Student: What is the target?

Tutor: The multimeric flavodoxin WrbA, from Desulfocapsaceae. The site spans a helix, a strand and nearby loops. All structures and binding outcomes here are computer predictions, not measurements.

Student: The target sequence is MKILVILGSPRKNGNSESVARLVADQLQQNLGASVDVIRLARHRIAPCIACGGCAKTGLCVIEDDMGELYPVIDTADIILLASPTYFYGLSAQTKEFIDRIQARWSRKYLLGIRLREQDRRRGYLICTAATQGKRLFDGSILVAKSFFDAIDVGYGGELLIRGVDEKGAVQTRPGEVQRASDFARQITEDFRS

The starting minibinder is GRYQDVYFVFYNRKRKKFYKFLVRFRRSDYSARSIIAAYRRLKRRRFGRDARYVRGYAIVVRR

Co-folded model of the target and the binder:
Amino acid sequence: MKILVILGSPRKNGNSESVARLVADQLQQNLGASVDVIRLARHRIAPCIACGGCAKTGLCVIEDDMGELYPVIDTADIILLASPTYFYGLSAQTKEFIDRIQARWSRKYLLGIRLREQDRRRGYLICTAATQGKRLFDGSILVAKSFFDAIDVGYGGELLIRGVDEKGAVQTRPGEVQRASDFARQITEDFRS
Amino acid sequence: GRYQDVYFVFYNRKRKKFYKFLVRFRRSDYSARSIIAAYRRLKRRRFGRDARYVRGYAIVVRR
């Protein structure tokens, strides 16, 4: 079993990454799974240019680091998508990456081809926000659901943490650390049933 | 099992053909790093100069 952690933060060791790593470490212990981490900011990923080049093949024509990430996504069993919240949305790095999933949407919906049949793969969203706003995560949840649908992965839920900005802030909040642990338990139960 | 089998499926835009290659990974070395390395190696070895026209995906073999 393989866990893929996709880190959308432009900063190393930010709160969204810290939370994602807490969850992944617990899942590794609970499931005996291997963990792979992809830091999107370290990859050269151009935005989708709406060229339509994937419509007949399900494969993007742009040559950059995204090309080798598709097989990494294809081979994962559990996917954790982690991002800070900027302007009520996922980071720019995360959104550029997600827009390149147009190739997978084309494969699923235009070509009618599935990469895995009858699997129990699940995807999860982990978001942090610096403020306490009421609707901080509504857009990011919608985007995440669309992303997982396009790659043919079931949406398993989200962990949303407010009021954390400086590096390490989540670690000073035992209640938020407990929420991350509880989320990992939920995911573990999804795969033990 | 000790192994995970993966098909790498490549489309060559120049030849307009699909190519399918089975790769066996040891489970102790089944990671994003090893998957990317296999992807790069297959592109280079199987397609040579045409590698820049090649895009692919992976299919996990279930048992």

Each step alters the parent, the best binder so far. First come proline in place of Ala32, aspartate in place of Arg55, leucine in place of Tyr57 and arginine in place of Val60. The originals touch target Asp36, Glu63, Arg107 and Arg116, respectively. Would this beat the parent?

Tutor: Probably not; it ranks far lower, with no reliable pose. Aspartate may repel target Glu63, arginine's salt-bridge partner, but the replacements can't be judged separately.

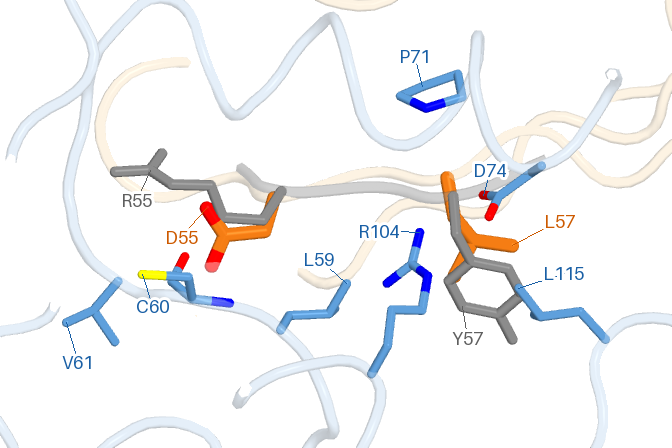
Aspartate in place of Arg55 and leucine in place of Tyr57, overlaid on the parent's pose near target Cys60 and Arg104, with old side chains gray, new ones orange and target residues blue. Each close-up shows one of several predicted models, with close polar atoms joined by dashes; the text follows the consensus of the predictions, so the two can differ.

Student: Next, phenylalanine in place of Tyr30, which contacts target Lys2, and glutamine in place of Arg40, which salt-bridges target Glu68. What is the net effect?

Tutor: A predicted loss. Phe30 keeps the contact and adds target Thr75. Gln40 hydrogen-bonds to target Glu68, but giving up the charge pairing may be costly.

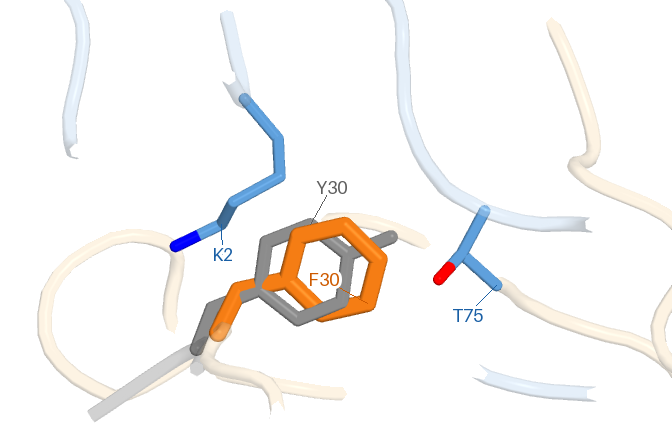
Phenylalanine in place of Tyr30, beside target Lys2 and Thr75.

Student: Take leucine in place of Phe18, histidine in place of Tyr30, alanine in place of Ile59 and serine in place of Arg62. Phe18 and Ile59 graze the target, Tyr30 meets its Lys2, and Arg62 bonds to its Gln118 backbone. Which way does binding move?

Tutor: Sharply downward in the prediction, with no dependable placement. Shrinking hydrophobic strand residues might loosen the binder's fold.

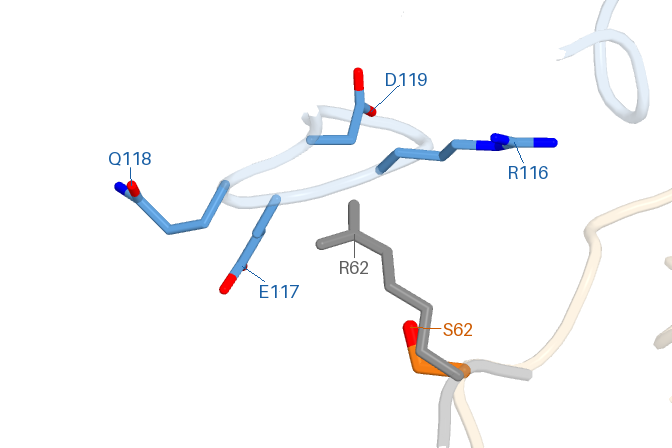
Serine in place of Arg62, overlaid on the parent's pose near target Gln118 and Asp119.

Student: Is binding lower or higher with serine in place of Ala32, against target Asp36 and Val72, and phenylalanine in place of Ile35, against target Pro71 and Thr75?

Tutor: Far lower, by prediction, and the pose is uncertain. Added polarity or bulk could disturb this close helix packing.

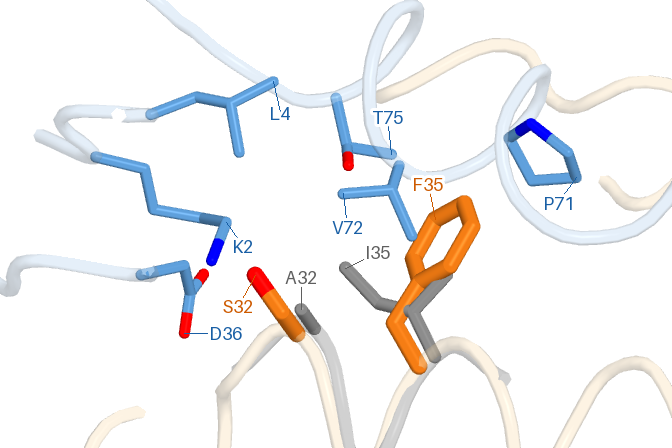
Serine in place of Ala32 and phenylalanine in place of Ile35, overlaid on the parent's pose near target Val72 and Thr75.

Student: Weaker or stronger with just tyrosine in place of Phe18, which brushes target Leu59?

Tutor: Predicted much weaker, without a convincing pose. So light a contact doesn't explain why one hydroxyl matters.

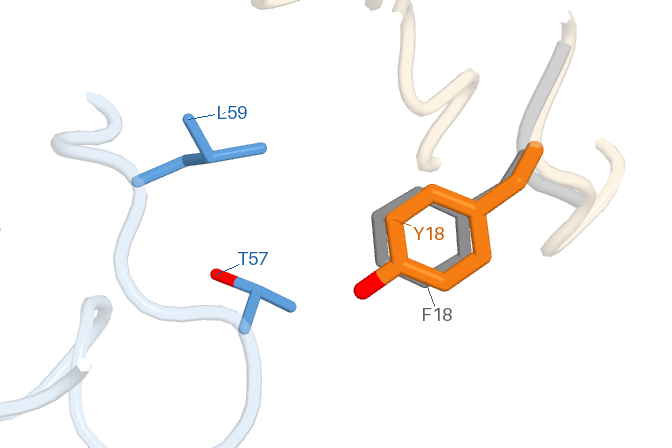
Tyrosine in place of Phe18, overlaid on the parent's pose near target Thr57 and Leu59.

Student: Does leucine in place of Ala32, against target Asp36 and Val72, improve, impair or maintain binding?

Tutor: It likely impairs it. Leu32 keeps those contacts and reaches target Ile38, yet the spot seems to suit something smaller.

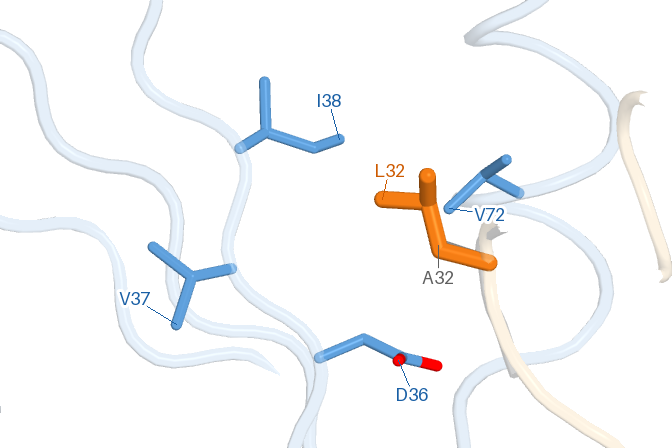
Leucine in place of Ala32, beside target Asp36, Ile38 and Val72.

Student: Consider arginine in place of Ala37, glutamine in place of Lys43, glutamine in place of Arg55 and phenylalanine in place of Tyr57. The first two lack steady contacts; Arg55 engages target Leu59 through Val61 and Glu63, and Tyr57 meets target Arg107. Would this outdo the parent?

Tutor: Most likely, yes, and it becomes the parent. Gln55 loses the salt bridge but hydrogen-bonds to the target's Ile62 backbone. Phe57 and the binder's Ile59 settle against target Leu115, while Arg37 and Gln43 stay clear. Hydrophobic packing may help, though no replacement earns credit alone.

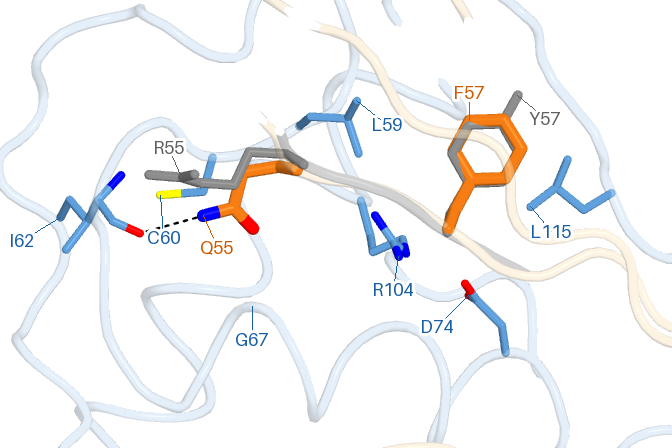
Glutamine in place of Arg55 and phenylalanine in place of Tyr57, near target Ile62 and Leu115.

Student: Now asparagine in place of Arg13, tyrosine in place of Arg40, tryptophan in place of Gln55 and tyrosine in place of Arg62. The originals contact target Val61, Glu68, Ile62 and Asp119, respectively. What is the net result?

Tutor: A large predicted loss, with no trustworthy pose. Removing the salt bridges to target Glu68 and Asp119 could contribute, as could tryptophan's bulk.

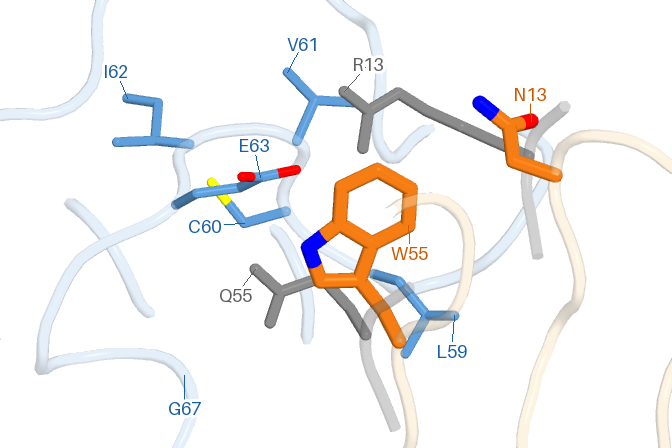
Tryptophan in place of Gln55 and asparagine in place of Arg13, near target Leu59 and Val61.

Student: Then glutamate in place of Tyr11, tryptophan in place of Tyr39, methionine in place of Phe57 and aspartate in place of Arg62. Tyr11 touches target Thr57 and Leu59, Tyr39 target Gly67, Glu68 and Pro71, Phe57 target Leu115, and Arg62 target Asp119. Which direction?

Tutor: Downward, the prediction says. Glu11 keeps only target Thr57, Trp39 only target Pro71, Met57 shifts to target Arg107, and Asp62 disengages. Thinner packing may be responsible.

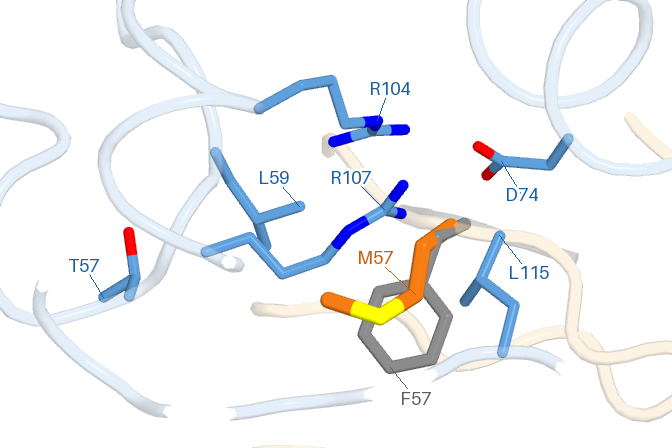
Methionine in place of Phe57, near target Arg107 and Leu115.

Student: Try histidine in place of both Ala32 and Arg40, lysine in place of Arg52 and tryptophan in place of Phe57. The originals meet target Val72, Glu68, Glu63 (faintly) and Leu115, respectively. Lower or higher?

Tutor: Predicted binding is far lower, with no settled pose. Crowding at binder position 32 would fit the leucine result, though the other replacements may matter.

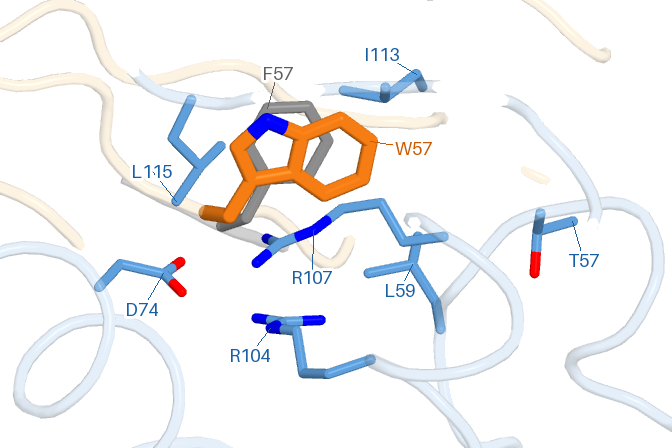
Tryptophan in place of Phe57, near target Arg107, Ile113 and Leu115.

Student: Weaker or stronger with glutamine in place of Arg62, which salt-bridges target Asp119?

Tutor: Stronger, as modelled, so it is carried forward. Gln62 packs against target Arg116 and Gln118 and hydrogen-bonds to the Glu117 and Gln118 backbone. The binder's Val60 gains a backbone bond with target Leu115. A shorter, neutral amide probably lets the strand lie closer to this arginine-bearing loop.

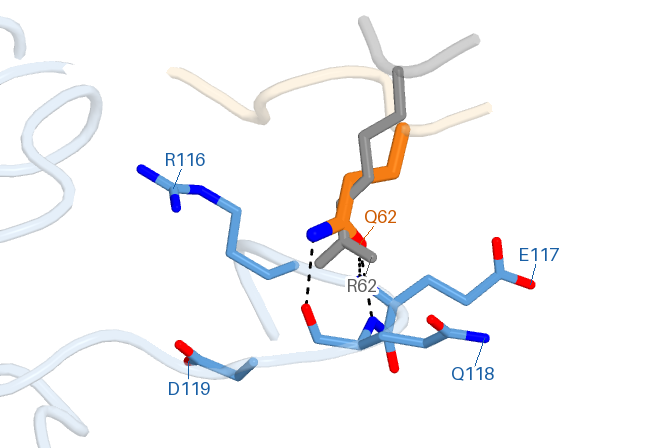
Glutamine in place of Arg62, beside target Arg116 through Asp119.

Student: Next, glycine in place of Arg27, glutamate in place of Gln55, and arginine in place of both Val60 and Gln62. Arg27 has no steady contact, Gln55 bonds to the target's Cys60 and Ile62 backbone, and the others touch target Arg116. Your estimate?

Tutor: It likely impairs binding greatly; no credible pose emerges. It undoes the last gain, and glutamate cannot donate hydrogen bonds as glutamine does.

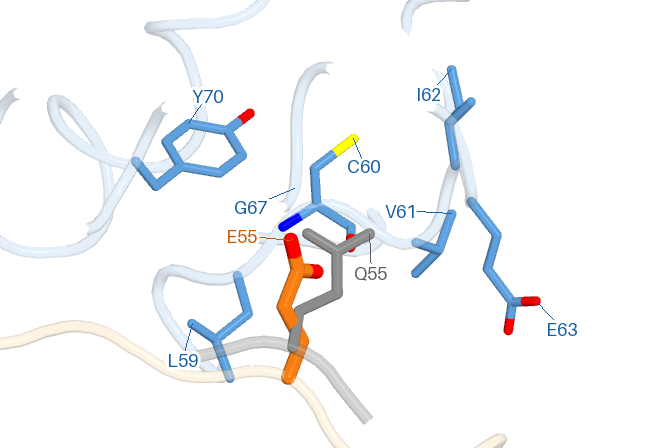
Glutamate in place of Gln55, near target Cys60, Ile62 and Glu63.

Student: What about histidine in place of Tyr30, aspartate in place of Ala32, and phenylalanine in place of both Tyr39 and Gln55? The originals contact target Lys2, Asp36, Glu68 and Cys60, respectively. Would that beat the parent?

Tutor: Probably not; it falls far short, with its placement unresolved. Asp32 might repel target Asp36, among other possible causes.

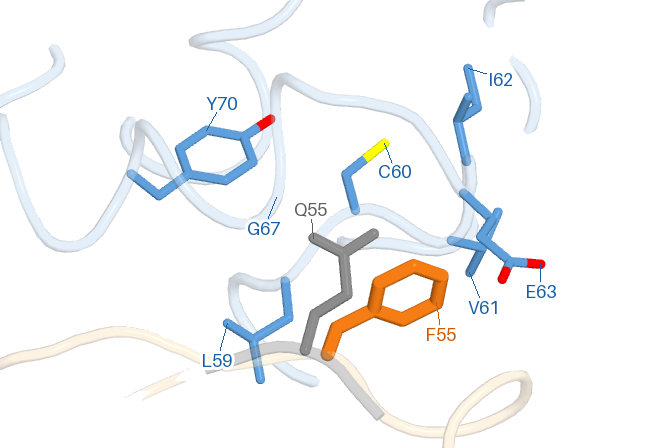
Phenylalanine in place of Gln55, overlaid on the parent's pose near target Leu59 and Cys60.

Student: And the net effect of phenylalanine in place of Tyr39, against target Gly67, Glu68 and Pro71, with valine in place of Gln55, bonded to the target's backbone?

Tutor: A large computed loss, again without a reliable pose. Both remove polar groups, and either could matter.

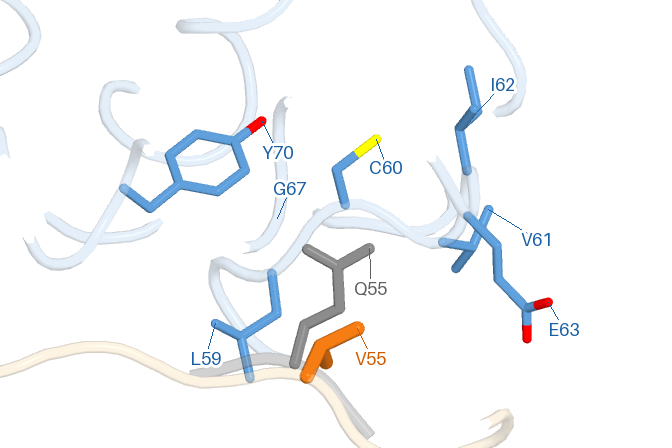
Valine in place of Gln55, near target Cys60 and Ile62.

Student: Which direction for histidine in place of Gln55 alone? Glutamine touches target Leu59 and bonds to the Cys60 and Ile62 backbone.

Tutor: Downward, by prediction. His55 keeps the bond to target Cys60 and touches Val61, but loses Leu59 and Ile62. A rigid ring may fit this loop less well than a flexible amide.

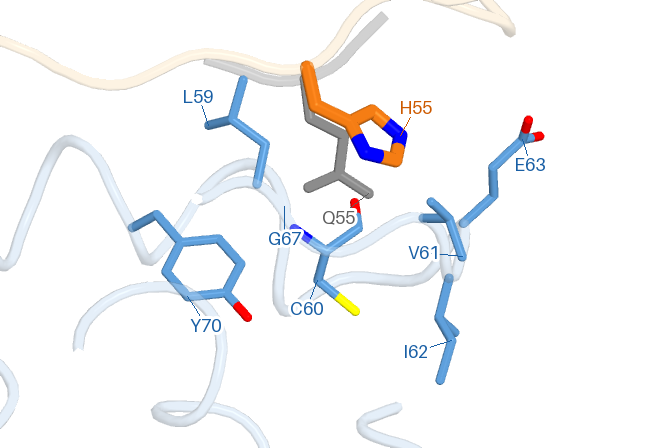
Histidine in place of Gln55, beside target Cys60, Val61 and Ile62.

Student: Lower or higher with valine in place of Ala58, which touches target Pro71 and bonds through its backbone to target Asp74?

Tutor: Neither; predicted binding is essentially the same, so the parent stays. Val58 keeps both contacts and adds packing against target Asp74 and Thr75, apparently without benefit.

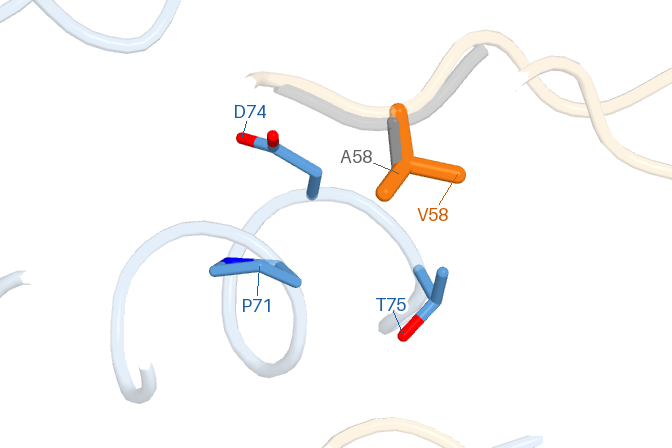
Valine in place of Ala58, beside target Pro71, Asp74 and Thr75.

Student: Weaker or stronger with proline in place of Arg13, which touches target Val61, and lysine in place of Gln43, which has no steady contact?

Tutor: Predicted stronger, and both are kept. Neither steadily touches the target. The binder's Gly56 gains a backbone bond to target Arg104, while Gln55 loses its hydrogen bonds. Proline may stiffen the loop, but the contacts don't explain the gain.

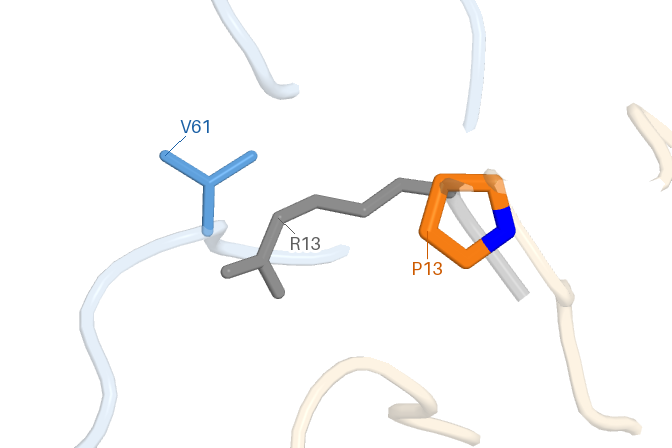
Proline in place of Arg13, near target Val61.

Student: Which design is best overall?

Tutor: That one, predicted to bind far better than the start, with a confident interface: GRYQDVYFVFYNPKRKKFYKFLVRFRRSDYSARSIIRAYRRLKRRRFGRDARYVQGFAIVVQR

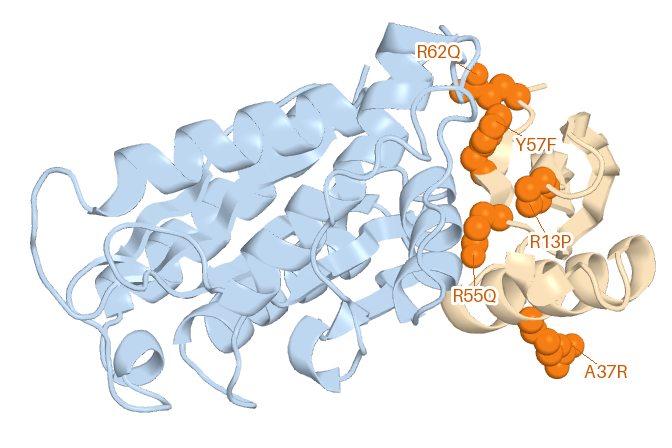
The final complex, target pale blue and binder pale orange, with side chains changed from the start as orange spheres.

Student: What does this target want from a binder?

Tutor: The predictions favor a closely packed binder helix: small Ala32, hydrophobic Ile35 and Ile36, and Tyr39 along target Glu68 to Thr75, with positive Arg40 facing target Glu68. On the binder's strand, they favor hydrophobic Phe57, Ile59 and Val60 around target Leu115, neutral Gln62 bonding to the target's loop backbone, and flexible Gln55 beside target Leu59. Binder position 58 accepts alanine or valine.

They disfavor leucine at binder position 32, tyrosine at 18 and histidine at 55. Acidic or bulky residues at 32 and 55 also look risky, though that evidence comes mostly from combined replacements.